# Side-chain replacements in a minibinder against a TF-B3 domain-containing protein

The target is a TF-B3 domain-containing protein from Glycine subgen. Soja.

Target sequence: MPPLEQQTCGRPVPRLTTRKYVWTTEVTQSMLGASYPLVLPTSVGPYVHACAQHMTILRKHAPALQWNVIVNGEKYITRPWYQFLVDSDFIHGDEISFYFRSYDKVWEMVIRRQKDWEDTDSD

Starting binder sequence: SDDENFDRLLLLFRQFKAARRAGDKARMAELKAQIIELVKRMEGGQYTPRERENIQKILAKVKAN

Here is the predicted structure of the unmutated complex.
Amino acid sequence: MPPLEQQTCGRPVPRLTTRKYVWTTEVTQSMLGASYPLVLPTSVGPYVHACAQHMTILRKHAPALQWNVIVNGEKYITRPWYQFLVDSDFIHGDEISFYFRSYDKVWEMVIRRQKDWEDTDSD
Amino acid sequence: SDDENFDRLLLLFRQFKAARRAGDKARMAELKAQIIELVKRMEGGQYTPRERENIQKILAKVKAN
């Protein structure tokens, strides 16, 4: 919902270094077994538009990914998705979360392995 | 960063559970205090719904001990 009043005075803009959570993809058994495209949720659309359908995705301790989003009714990533899964030793149940930085239109990726959730549940 | 904070929270919780298994009450109290303080610092961060759920689970478990 848009704000009822716009800020028009000389008030300092807070320095924003935060990323915004956008979506999570769970790695499924079928994703690991075949070269399927990744279909992006509808909610991702405004962010794909903001980055002109090109995702530069920063990763910890690895080179950034450069993914183009194909739009044909749905929004999806084709060839690079499967290659990324194969290269990264994912298993079923691992999660890949995507964040967006609006100031430079760059994405960040956070990987949560299945064991991270098991640690929280165990005693 | 937010993901580093979550990774640190997981580490502290593993250490808390190890201290509990060892009966080390002083170490448990120290780790409980560190976990509570870290969770307070994480309140303004951007976390997934599942991460938020797990933060609260950890907090509840350490407060119960």

The structures and binding effects described here, however plausible, are computed predictions and have not been measured.

## K17->Q and Q46->D

Binder K17, in helix 1, hydrogen bonds to target S122 and the D119 backbone and rests against D123. The binder's loop residue Q46 grazes target R19, K20, Y21 and Y99. With both replaced, predicted binding is weaker, and no reliable complex emerges. Losing a positive charge beside an acidic stretch could be responsible, but so could the new aspartate.

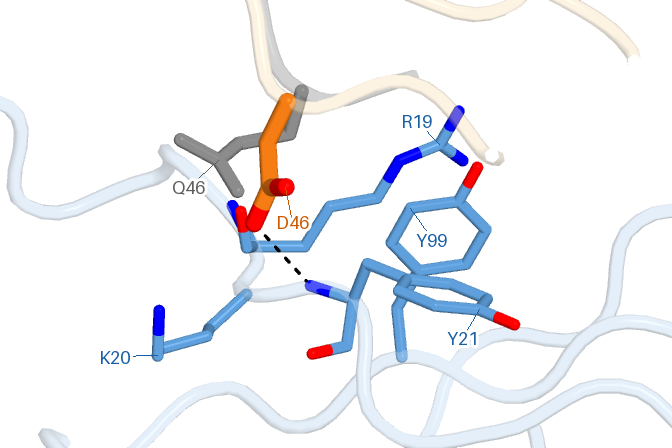
Q46->D beside target R19, K20, Y21 and Y99, with the old side chain gray, the new one orange and target residues blue. In every panel, a dashed line is a polar contact in that particular model; some don't hold up in repeat predictions, and the text doesn't count them.

## N54->V

N54, in binder helix 3, lies against target W117 and T120 and hydrogen bonds to T120. Computed binding hardly moves, so the starting design remains the incumbent. Valine keeps the packing without the hydrogen bond, suggesting that this bond contributes little net benefit here.

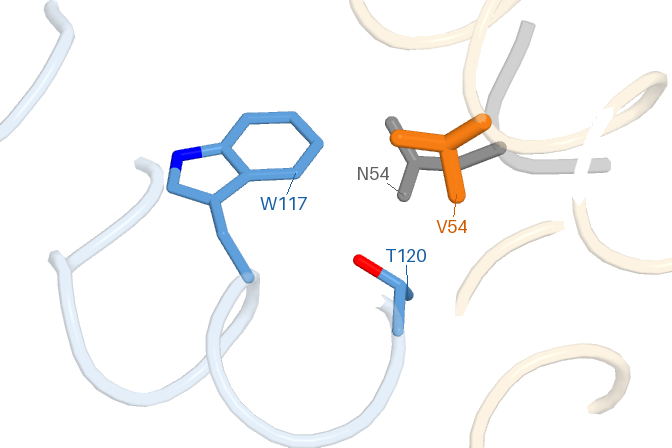
N54->V with target W117 and T120.

## D3->T and F13->M

Both positions are in helix 1. D3 forms a salt bridge with target R19, touches V110 and hydrogen bonds through backbone to R112, while F13 leans on target T120. The pair is expected to enhance affinity, and this candidate becomes the incumbent. T3 hydrogen bonds to R19 and still meets V110, whereas M13 only brushes target D119. Threonine may suit a site that is part polar and part greasy, though neither replacement can be credited separately.

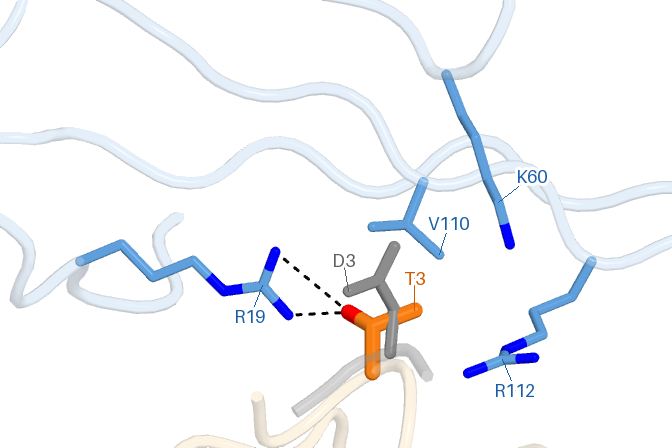
D3->T among target R19, K60, V110 and R112.

## D2->P

D2, at the start of helix 1, makes only glancing contact with target R19. With proline here, computed binding goes down. P2 is just as peripheral, and binder D7 even gains a salt bridge to target K60, so the contacts do not explain the loss.

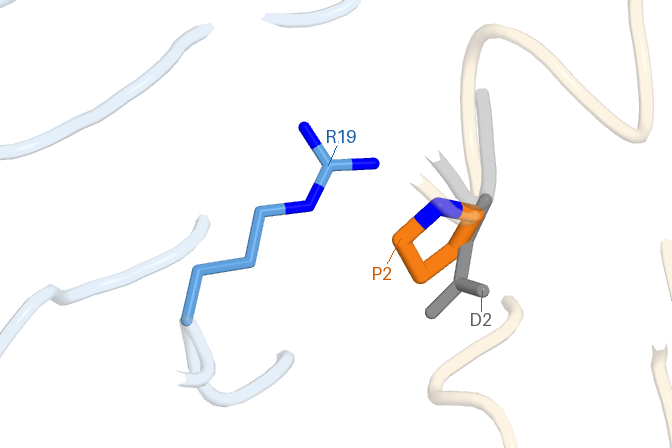
D2->P near target R19.

## L10->I and R50->W

L10, in helix 1, skims target D116 and T120. R50, in helix 3, pairs with target E95 and D121 and lies against W117. Predicted binding is much weaker, with no dependable docking arrangement. Tryptophan cannot replace arginine's salt bridges, a likely cost, although the beta-branched isoleucine may also unsettle helix 1.

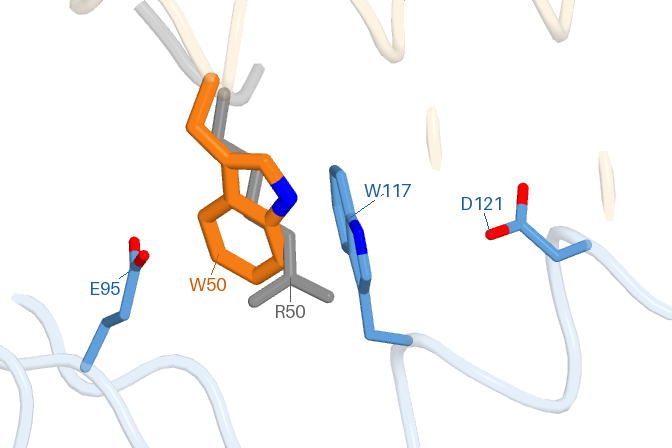
R50->W with target E95, W117 and D121.

## D7->L

D7, in helix 1, forms a salt bridge with R112 on a target strand. This replacement alone is expected to reduce affinity sharply, and the binder's placement becomes uncertain. Leucine is not much larger than aspartate but has no charge, so the arginine probably needs an acidic partner here.

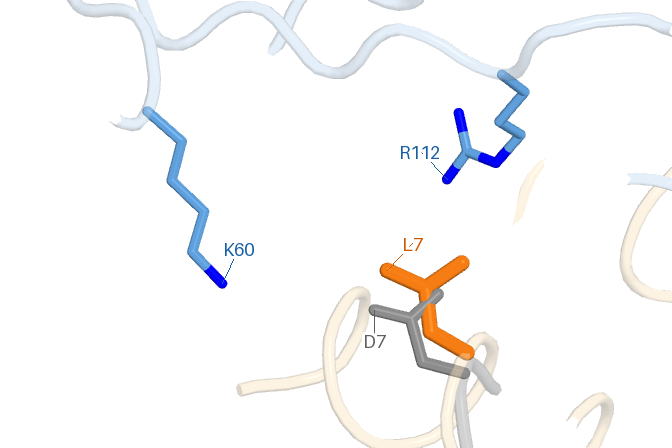
D7->L facing target K60 and R112.

## T3->I and E51->M

T3 hydrogen bonds to target R19 and touches V110. E51, in helix 3, also pairs with target R112 and rests on W117. Computed binding goes down steeply, leaving no trustworthy model of the complex. Both replacements put a nonpolar side chain where a polar one engaged an arginine, and either could contribute.

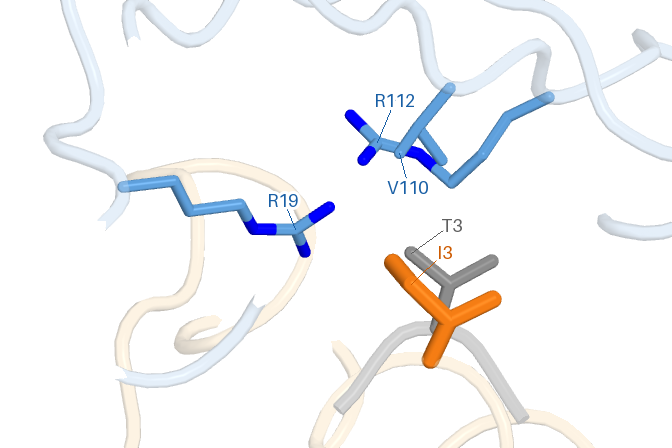
T3->I with target R19, V110 and R112.

## E51->N

Here E51, with its salt bridge to target R112 and its contact with W117, is replaced alone. Predicted binding is far weaker, and the binder finds no convincing position. Asparagine is polar but shorter and neutral, so polarity by itself seems insufficient: charge, reach or both matter.

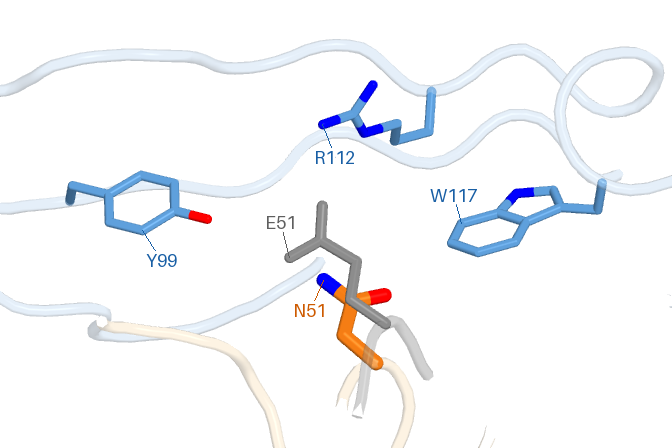
E51->N overlaid on the incumbent's pose, with target Y99, R112 and W117.

## N54->H

N54 still sits against target W117 and T120, hydrogen bonded to the latter. Histidine is expected to enhance affinity greatly, making this candidate the incumbent. H54 keeps those contacts and adds a hydrogen bond to the T120 backbone. Elsewhere, binder D7 gains a salt bridge to target K60, binder M13 settles on T120, and binder R14 switches from target D119 to D116. A flat ring with polar nitrogens plausibly suits a tryptophan flanked by threonine, though the wider adjustment may supply part of the gain.

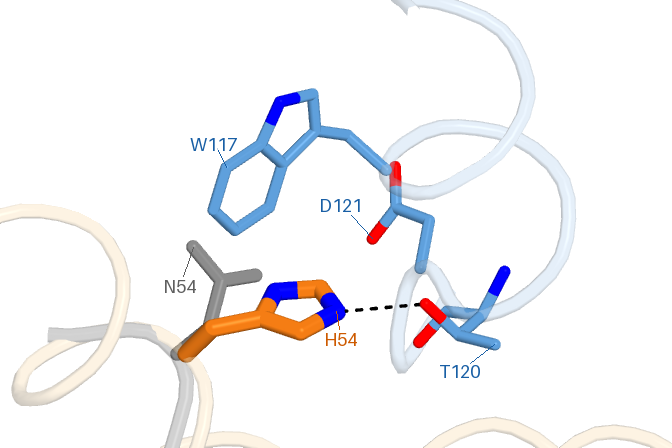
N54->H with target W117, T120 and D121.

## L10->F and Q46->R

L10 now rests on target T120, while Q46 lies against target K20 and hydrogen bonds to the Y21 backbone. For this candidate, computed binding goes down. F10 spreads over target R112, D116, W117 and T120, but R46 loses the hydrogen bond and only skirts R19 and K20. Repulsion from those basic residues or crowding by the phenyl ring could be the cause. Broader contact is no guarantee of a gain.

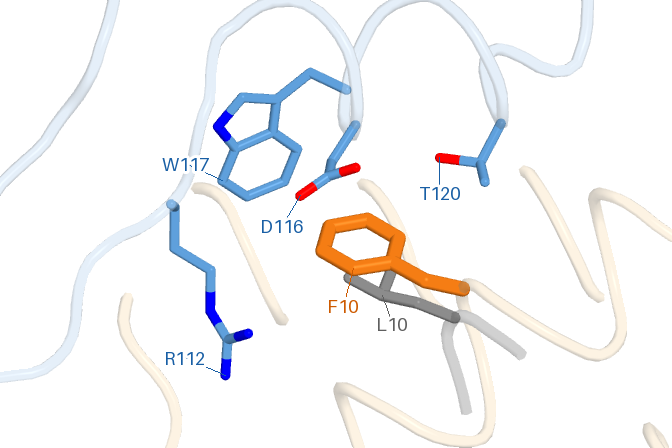
L10->F among target R112, D116, W117 and T120.

## D7->W and E51->I

D7 pairs with target K60 and R112, and E51 pairs with R112 while hydrogen bonding to target Y99. Replacing both is expected to reduce affinity severely, and no credible complex is obtained. R112 loses its acidic partners on helices 1 and 3, which fits the earlier single replacements.

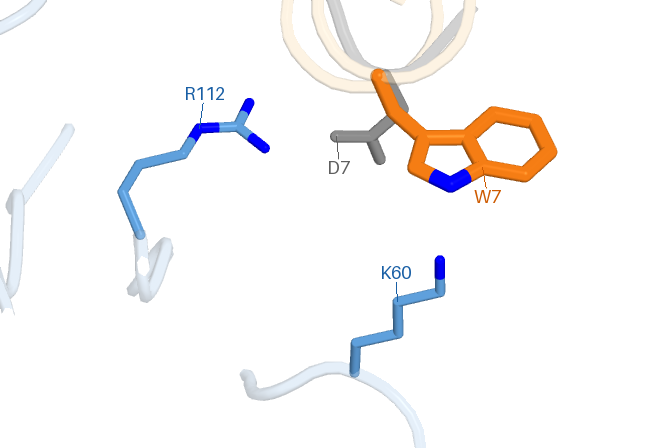
D7->W overlaid on the incumbent's pose, with target K60 and R112.

## T3->S and F6->L

T3 engages target R19 and V110, and F6, a turn along helix 1, lies against target R112 and W117. Predicted binding is much weaker, without a well-defined pose. Although both replacements look conservative, serine gives up a methyl group and leucine an aromatic face. Either loss might loosen the fit of this end of the helix.

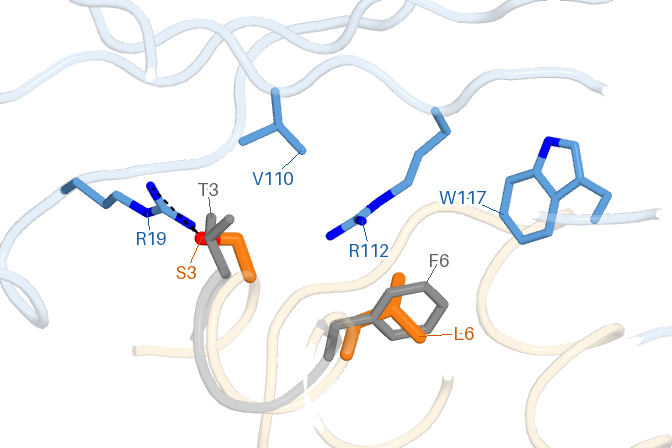
T3->S and F6->L with target R19, V110, R112 and W117.

## M13->Q and H54->L

M13 touches target T120. H54 contacts target W117 and T120, with hydrogen bonds to the threonine and its backbone. Computed binding goes down a long way. Q13 has no persistent target contact, L54 retains packing but no hydrogen bonds, and binder R14 loses its salt bridge to target D116. A poorer fit around T120 is a reasonable explanation, but it cannot be assigned to one position.

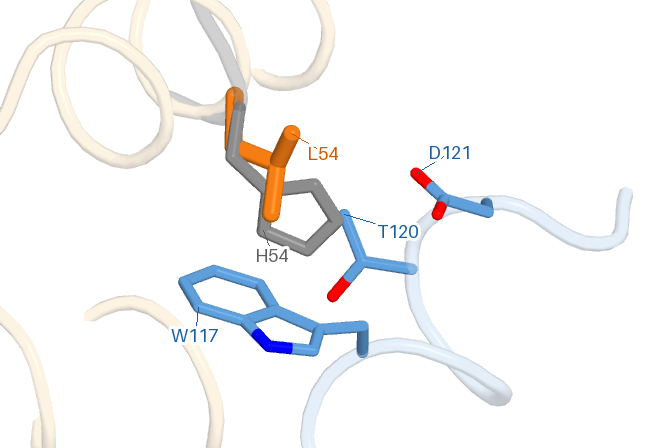
H54->L with target W117, T120 and D121.

## L31->V and T48->S

L31, in helix 2, makes no lasting contact with the target. T48, in the loop before helix 3, rests on target Y21. Predicted binding is stronger, and both replacements pass into the new incumbent. S48 keeps the Y21 contact and gains a backbone hydrogen bond to target Y99, which binder Q46 now touches too. Binder R14 also regains target D119. The smaller serine may let the loop sit closer to the strands, although V31, still off the interface, could act through the binder's fold.

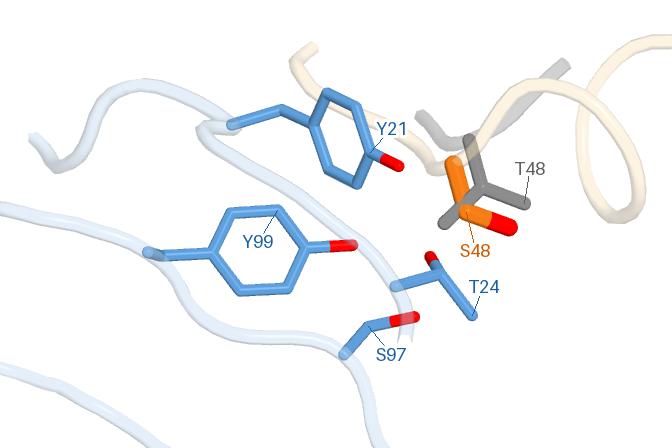
T48->S with target Y21, T24, S97 and Y99.

## R27->K

R27 is another helix 2 residue with no sustained target contact. Computed binding is essentially unchanged, and the incumbent stays. Lysine preserves the charge and is equally uninvolved in the interface, which probably explains the indifference.

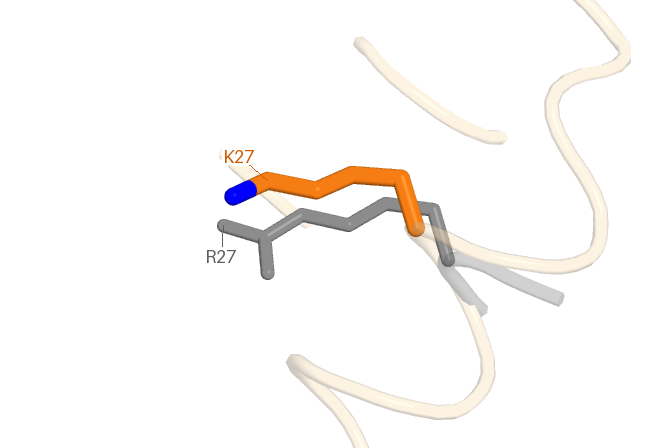
R27->K, with no target residue near enough to draw.

## D2->P and H54->V

D2 grazes target R19, while H54 contacts target W117 and T120 and hydrogen bonds to T120. Predicted binding is about the same, so neither replacement is kept. P2 now rests on R19, as does binder Q46, and V54 keeps its packing without the hydrogen bond. Given histidine's earlier gain, this is surprising. The new R19 contacts may compensate, or the remodelled loop may make histidine less important. Either way, a hydrogen bond from position 54 appears dispensable.

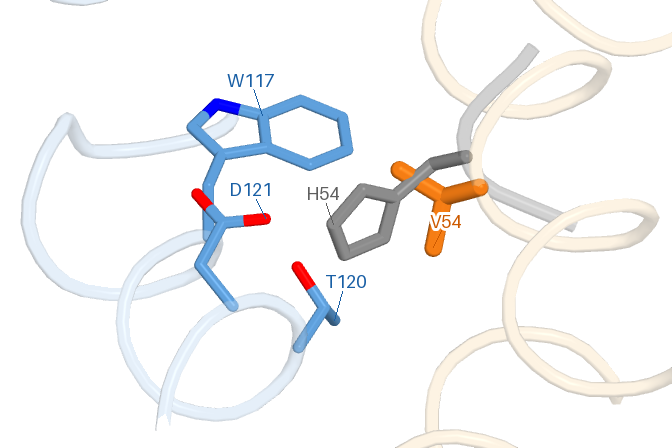
H54->V with target W117, T120 and D121.

## D2->P and K57->R

D2 has only its light contact with target R19, and K57, in helix 3, has no stable target partner in the incumbent. This candidate is expected to leave affinity much as it is, and is not carried forward. P2 again meets R19 and R57 forms a salt bridge with target D121, while binder H54 loses its packing against T120. These changes may cancel, and an exposed salt bridge often adds little.

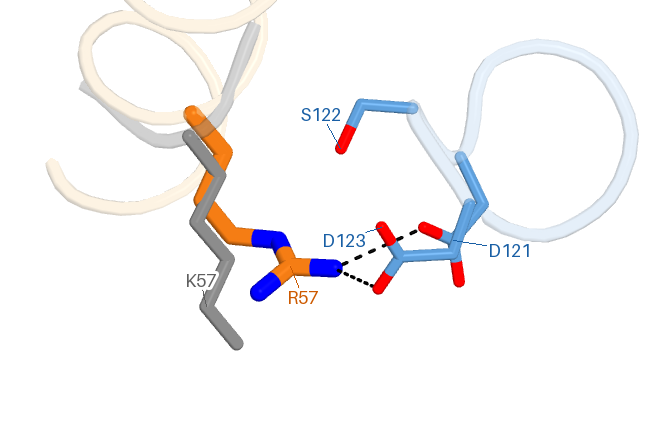
K57->R beside target D121, S122 and D123.

## F6->D and E51->Q

F6 lies against target R112 and W117, and E51 bonds to target R112 and Y99. Computed binding goes down drastically, and the complex can no longer be modelled with confidence. Glutamine preserves glutamate's length but not its charge, while aspartate removes the aromatic ring. The effects are inseparable, but an acid at position 6 evidently does not make up for what is lost.

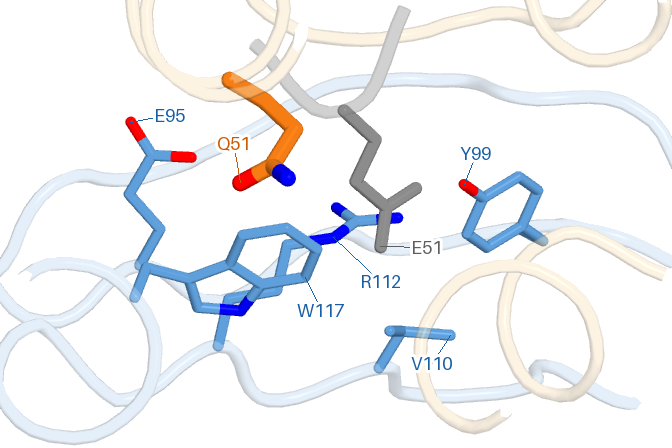
E51->Q among target E95, Y99, V110, R112 and W117.

## The final design and what this target wants

The best design carries D3->T, F13->M, L31->V, T48->S and N54->H. Its predicted binding is much stronger than that of the starting design, and its interface is modelled with confidence.

Final binder sequence: SDTENFDRLLLLMRQFKAARRAGDKARMAEVKAQIIELVKRMEGGQYSPREREHIQKILAKVKAN

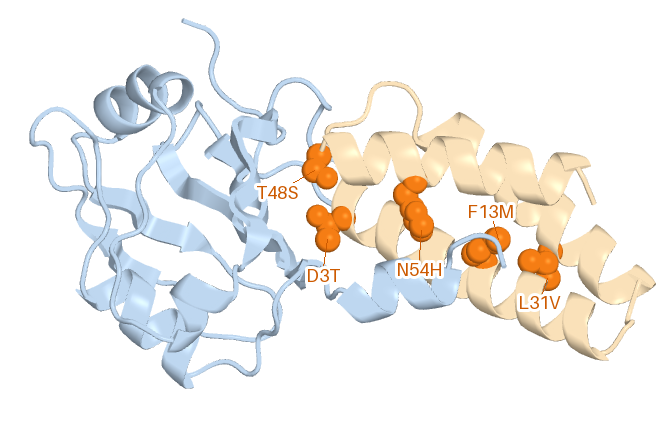
The final complex, with the target pale blue, the binder pale orange and side chains that differ from the start as orange spheres.

The predictions favor acids at binder positions 7 and 51, flanking target R112, with D7 also reaching target K60 and E51 reaching Y99. Each fares badly when replaced alone. They also favor histidine at 54 against target W117 and T120, which gives the clearest single gain, although valine is tolerated alongside P2.

Evidence from paired replacements is less direct. It supports aromatic F6 against target R112 and W117, threonine at 3 by R19 and V110, and nonpolar L10 and M13 near T120. It also supports small S48 and neutral, polar Q46 beside target Y21 and Y99. Basic R50 and K17 suit the acidic surroundings of target E95 and D119 to D123, as does R14, which is never varied.

Above all, the predictions argue against removing the acids around target R112. Stripping the ring from position 6, adding bulk at 10 or placing a charge at 46 also looks risky, and the replacements tried at 2, 27 and 57 offer no predicted gain.